# Nanobody mutants against a cupin domain protein

The target is an (S)-ureidoglycine aminohydrolase cupin domain-containing protein from Actinomycetes.

Target sequence: MTTPHPVPAQRDHIEGRNLPPMAMWPAEMMPRPIASNRNAVWYAGEELISCVYEADDGTVAFTDLPYDEHVHILNGRAVLTSSDGRVDTYGPGDWFVAPKGWSGTWEMTGGYRELIVFHAASLVKAAKEWGID

Starting nanobody, numbered sequentially: QVQLAETGGGLVQPGGARTLSCAASESIRSMAAMGWYRQAPGKPRELVAEISKKGVTVYGDSLKGRFTISRDNAANTVNLQMNNLAPEDTALYYCNARKIIGRLTAEYWGQGTQVTVSS

Backbone model:
């Protein structure tokens, strides 16, 4: 039995270093293919997961997001085009939520890197089940 | 951890056909995508074919029309039918599977099966 302590994000991840390779999105989800991407899950507790995601330029299409995604842009540019045609653009220092149920495209450019927080117990369970650090 | 086992490789004559099969240690219905990649000596690994959970197929640019990927849920396999094989198709062929939820991913590879096309 151990006492819980605060867990900091690793500075090297935030700065885009030592991020482990991530399995690429299914081809059907990428209208513009991403050459490579990386993801460090730096915290996976009982109620939330947080990770740093980084991708080469490209676009991913999401349908009916299963959870709210709290997103903080660390580098590069995100252009989100919702299924109704609304376009939202975010750069470094912007923070937004891609809400559960959202469908659209997520264009990533300029050395795209983001900090993400998920607030769902089933996502935490999936991370543990899959052995994601 | 998902384990993937490829079968069906071997030596084949130019113009011939061959079917590769990939068996998975858990239900293929749980995978976001499964597919086949290949790597010839001295070349990068390249996509051959991919089939998503919804049955959507994608093929490598140079491979369309000769190769067909399919999923057999009853046998729990993903199969690659290769027709009109040529020496440039000689490669180690790998089965790949991916699980995805949100930004969480896991990727699994088989050990590969060699296909050699010789005259």

All structures and binding effects here are computed by a model rather than measured.

## 1. S52V

How would you characterise the impact of S52V on the bound state?

Prediction: It is strongly destabilised. Ser52 in CDR2 lies against the target's Glu28 and hydrogen-bonds to it. With valine, the model cannot place the nanobody reliably, perhaps because the hydroxyl that bond needs is gone.

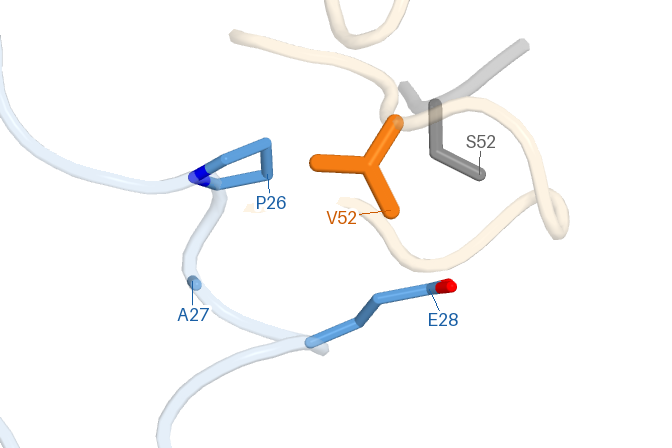
S52V (old side chain gray, new orange) beside the target's Pro26, Ala27 and Glu28 (blue). In every panel, a dashed line is a polar contact in that particular model; the text counts only contacts that most of the models share.

## 2. G102Y

Gain, loss or no change from G102Y?

Prediction: A large loss. Gly102 in CDR3 only grazes the target's Trp25 and Glu69, and the mutant has no dependable binding position. The loop may need glycine's small size or flexibility.

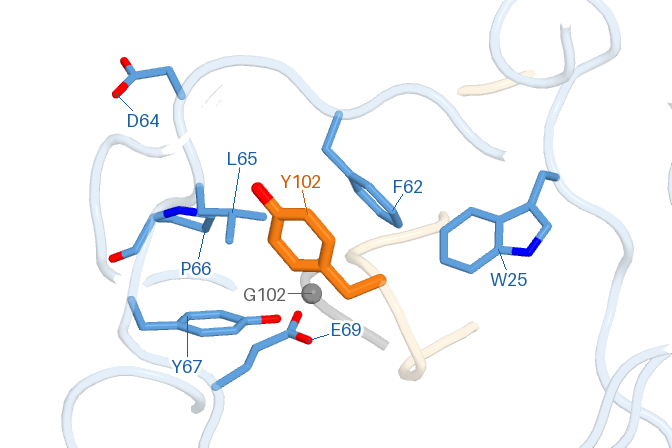
G102Y with the target's Trp25, Tyr67 and Glu69.

## 3. L104Y

Can L104Y be regarded as beneficial for engagement of the target?

Prediction: No, it is detrimental. Leu104 in CDR3 rests against the target's Leu123 and Ile132, whereas tyrosine leaves the complex's arrangement uncertain. This nonpolar patch may suit a branched chain better than a rigid ring.

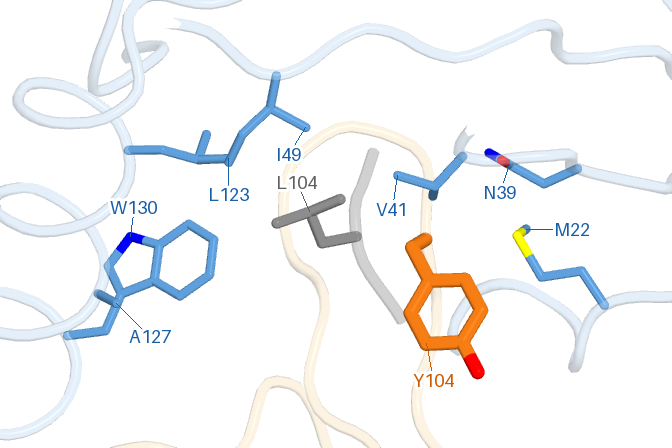
L104Y with the target's Val41, Leu123 and Trp130.

## 4. I100Y

Does I100Y improve complementarity at the interface?

Prediction: No, binding worsens sharply. Ile100 in CDR3 makes hydrophobic contact with the target's Trp25 and Pro26. No convincing complex emerges with tyrosine, which may be too bulky beside those rings.

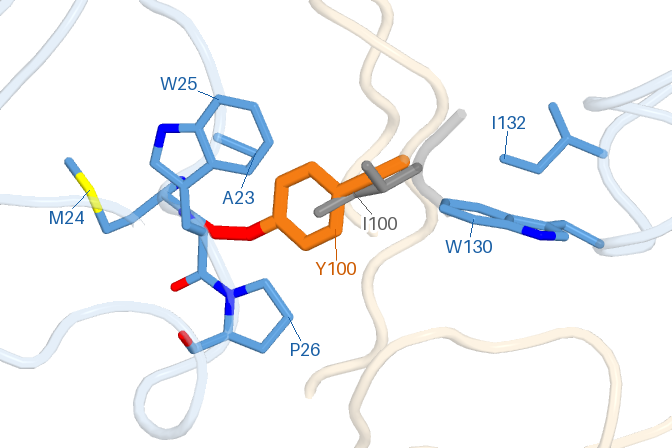
I100Y with the target's Trp25 and Pro26.

## 5. S30Y

What does S30Y do to the bound state?

Prediction: It stabilises it, and this mutant becomes the running best. Ser30 in CDR1 has no lasting contact, while tyrosine reaches the target's Glu129 and Trp130, plausibly extending the interface. Elsewhere, the binder's Lys53 meets the target's Trp130, Lys54 hydrogen-bonds to Thr63, and Thr105 touches Ala23.

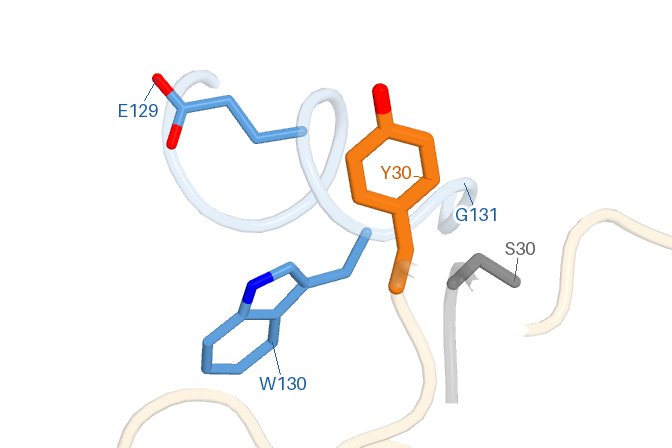
S30Y with the target's Glu129, Trp130 and Gly131.

## 6. L104F

Gain, loss or no change from L104F?

Prediction: Loss. Leu104 now touches the target's Val41 and Leu123; phenylalanine keeps only Leu123. The binder's Ile101 gains the target's Pro66, but the Tyr30–Glu129, Lys53–Trp130 and Lys54–Thr63 binder–target contacts disappear. Since tyrosine also fares worse, ring shape seems a likelier problem than the hydroxyl.

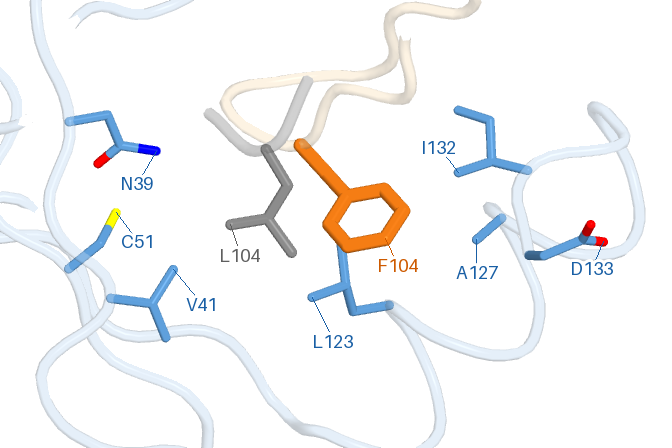
L104F with the target's Val41 and Leu123.

## 7. E50F

Is E50F beneficial for engaging the target?

Prediction: No, it is highly detrimental. Glu50 in CDR2 sits against the target's Pro26 and Ala27 and hydrogen-bonds to the Ala27 backbone. Phenylalanine cannot make that bond, which may be why the mutant's placement is unresolved.

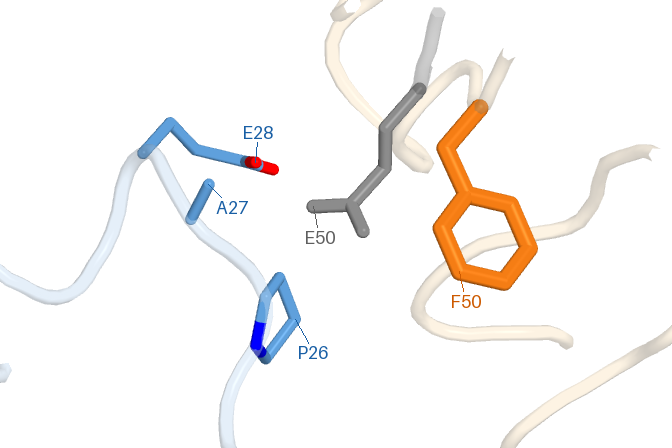
E50F with the target's Pro26, Ala27 and Glu28.

## 8. L104P

Does L104P improve the fit to the target?

Prediction: No, binding worsens greatly. Leucine's contacts with the target's Val41 and Leu123 give way to an ill-defined complex. Proline is shorter and restricts the backbone, so, like the aromatic replacements, it probably cannot reproduce leucine's fit.

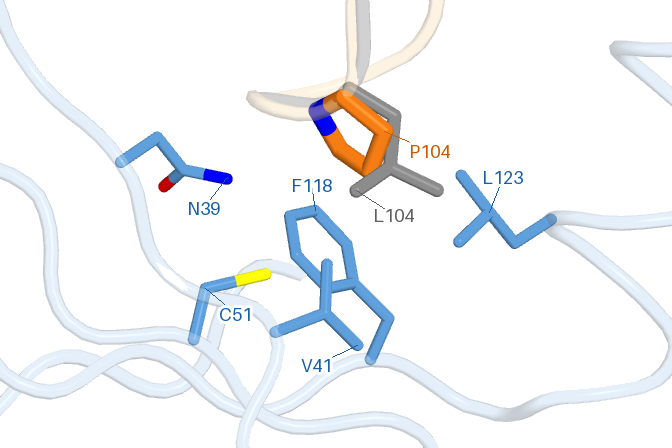
L104P with the target's Val41, Phe118 and Leu123.

## 9. E107Q

How does E107Q affect the bound state?

Prediction: It is severely destabilised. Glu107 in CDR3 touches the target's Ala23, and with glutamine the model settles on no trustworthy arrangement. The replacement removes a charge while preserving size, but the Ala23 contact does not explain such a large effect.

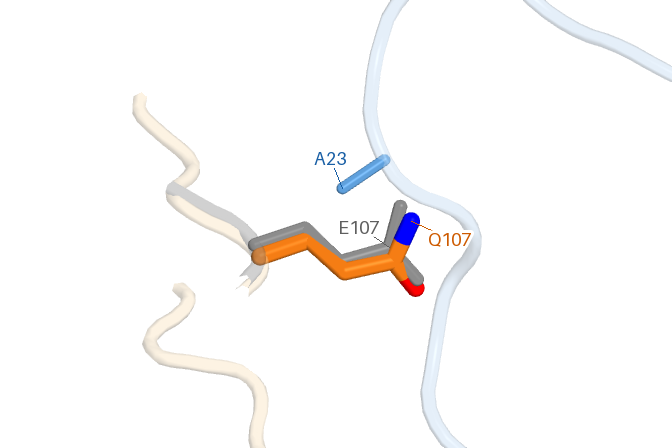
E107Q with the target's Ala23.

## 10. K53Y

Gain, loss or no change from K53Y?

Prediction: Gain, so K53Y joins S30Y in the running best. Lys53 in CDR2 leans on the target's Trp130, whereas tyrosine finds no consistent partner. The binder's Lys54 also loses its hydrogen bond to the target's Thr63. These contacts leave the improvement unexplained.

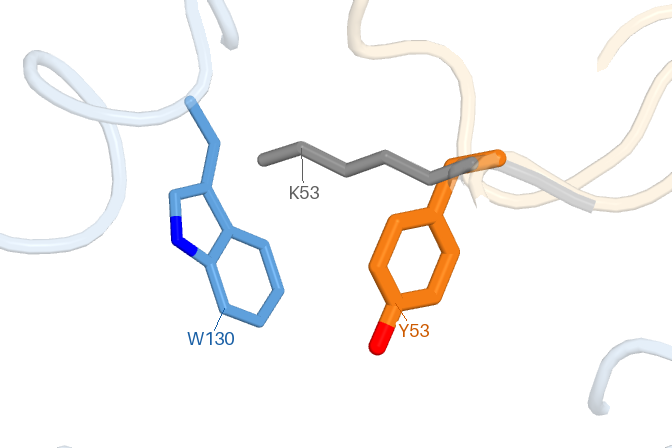
K53Y with the target's Trp130.

## 11. T105N

Can T105N be regarded as beneficial?

Prediction: No, it is very detrimental. Like Thr105 in CDR3, asparagine touches the target's Met22 and Ala23, and it adds a hydrogen bond to the Ala23 backbone. However, the binder's Tyr30 and Arg98 stop packing against the target's Gly131 and Met24, respectively. The new bond may come at the expense of fit elsewhere.

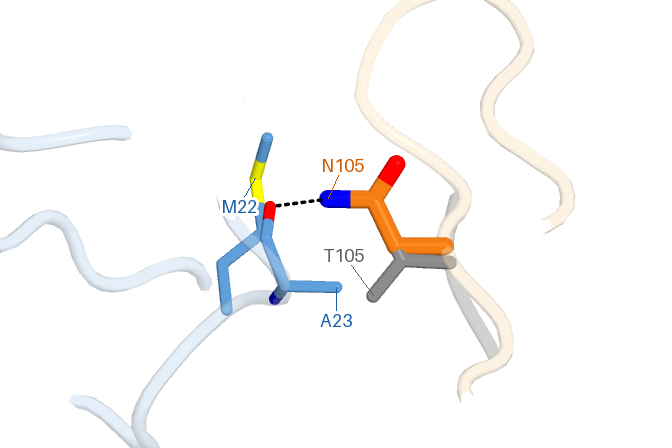
T105N with the target's Met22 and Ala23.

## 12. R103T

Does R103T improve complementarity with the target?

Prediction: No, binding is far worse. Arg103 in CDR3 lies among the target's Trp25, Cys51, Tyr53, Ile116 and Phe118, forms a salt bridge with Glu114, and hydrogen-bonds through its own backbone to Asn39. Threonine retains only Tyr53 and Ile116. It probably lacks both the length to fill this site and the charge to pair with its acid.

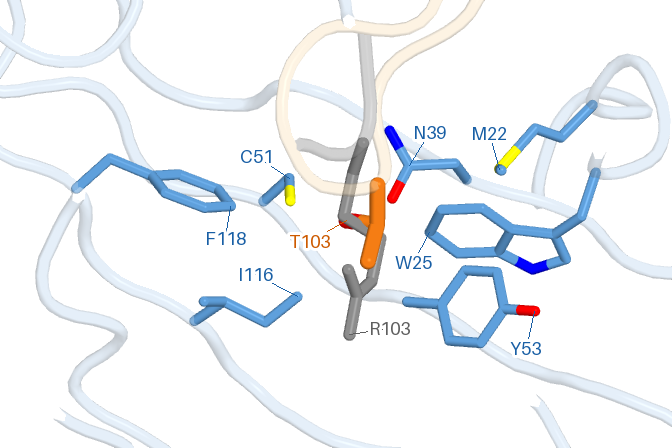
R103T with the target's Trp25, Tyr53, Ile116 and Phe118.

## 13. A32S

What is the impact of A32S on the bound state?

Prediction: It is stabilised, and A32S is added to the running best. Both alanine and serine at this CDR1 position merely brush the target's Pro26. The binder's Tyr30, Arg98 and Ile101 lose packing against the target's Trp130, Met24 and Tyr67, respectively, so the contacts offer no reason for the gain.

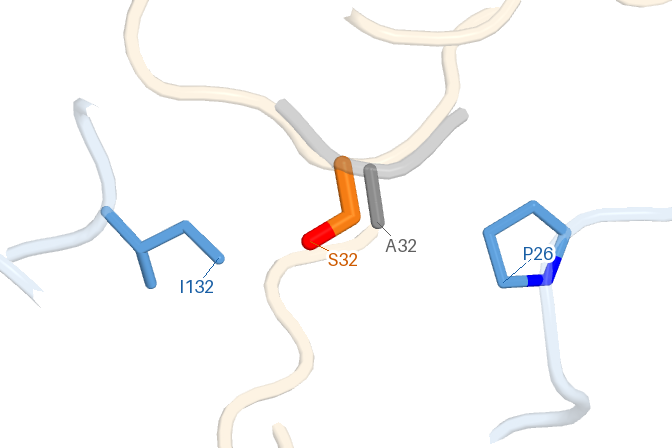
A32S with the target's Pro26 and Ile132.

## 14. V56Y

Gain, loss or no change from V56Y?

Prediction: Loss. Valine and tyrosine at this CDR2 position both touch the target's Glu28. The binder's Ile101 regains the target's Tyr67, but Thr105 loses a hydrogen bond it now makes to the target's Ala23 backbone. The larger ring may shift the nanobody without adding a partner of its own.

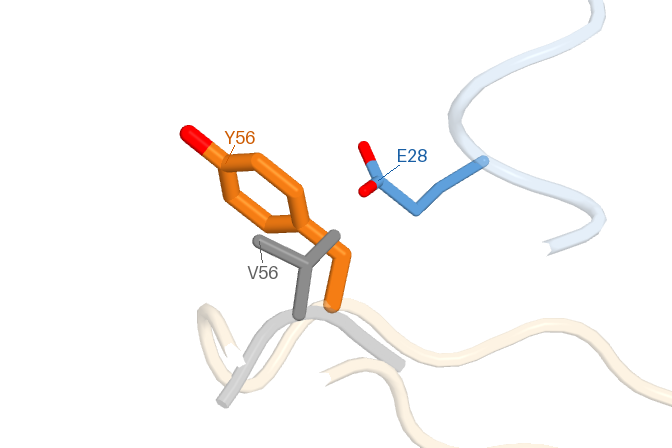
V56Y with the target's Glu28.

## 15. K54R

Does K54R benefit engagement of the target?

Prediction: No, it is essentially inconsequential, and lysine stays. Lys54 in CDR2 only skims the target's Glu28 and Thr63, while arginine forms a salt bridge with Glu28. That pairing may do little more than offset the water both charges give up.

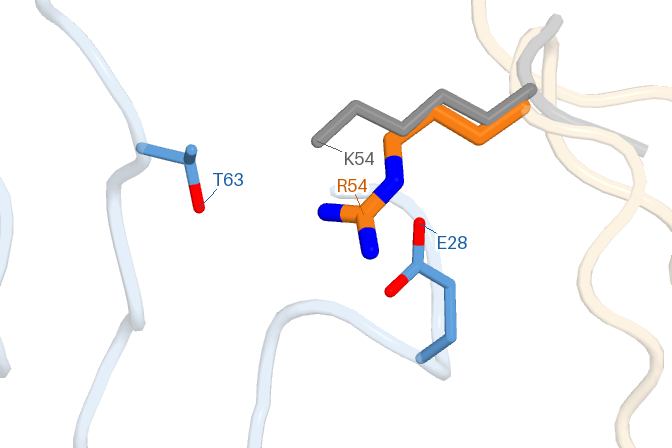
K54R with the target's Glu28 and Thr63.

## 16. G102Y

Does G102Y improve complementarity in the current running best?

Prediction: No, binding again worsens sharply. Gly102 now hydrogen-bonds through its backbone to the target's Tyr67. Tyrosine loses that bond but contacts the target's Phe62, Leu65, Tyr67 and Glu69, hydrogen-bonding to Glu69. The binder's Ile100 gains the target's Pro26, while Arg103 loses Cys51. Both attempts suggest that a ring here disturbs the loop.

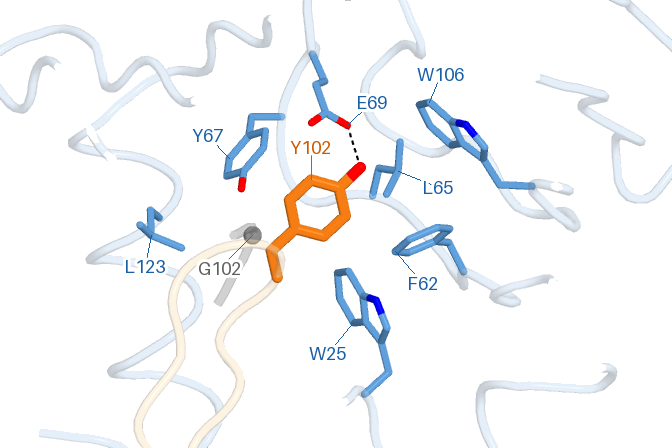
G102Y with the target's Phe62, Leu65, Tyr67 and Glu69.

## The overall best

The best design carries S30Y, A32S and K53Y. It is predicted to bind far better than the start, with a confidently modelled interface.

Final sequence: QVQLAETGGGLVQPGGARTLSCAASESIRYMSAMGWYRQAPGKPRELVAEISYKGVTVYGDSLKGRFTISRDNAANTVNLQMNNLAPEDTALYYCNARKIIGRLTAEYWGQGTQVTVSS

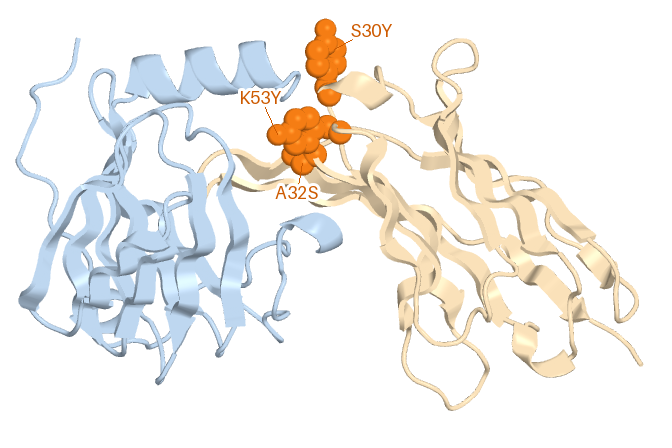
The final complex, with the target pale blue, the binder pale orange and the changed side chains as orange spheres.

## What does this target want from a binder?

The predictions favor preserving CDR3. Arg103 supplies a long, positive side chain that lies among hydrophobic target residues and pairs with Glu69 and Glu114. Around it, the binder does best with branched nonpolar Ile100 against the target's Trp25, Leu104 against Val41 and Leu123, and Gly102, Thr105 and Glu107 unchanged. The binder's Arg98, never varied, hydrogen-bonds to the target's Met24 and Trp25 backbone.

In CDR2, the predictions favor the hydrogen-bonding Glu50 and Ser52 and the compact Val56, facing the target's helical Ala27 and Glu28. The modelled gains lie outside these core positions: Tyr30, which ends up against the target's Gly131, and Ser32 and Tyr53, whose benefit is unexplained.

They disfavor aromatic rings at binder positions 50, 56, 100, 102 and 104, proline at 104, and the loss of Ser52's hydroxyl or Arg103's reach and charge. A new hydrogen bond or salt bridge does not by itself ensure better predicted binding.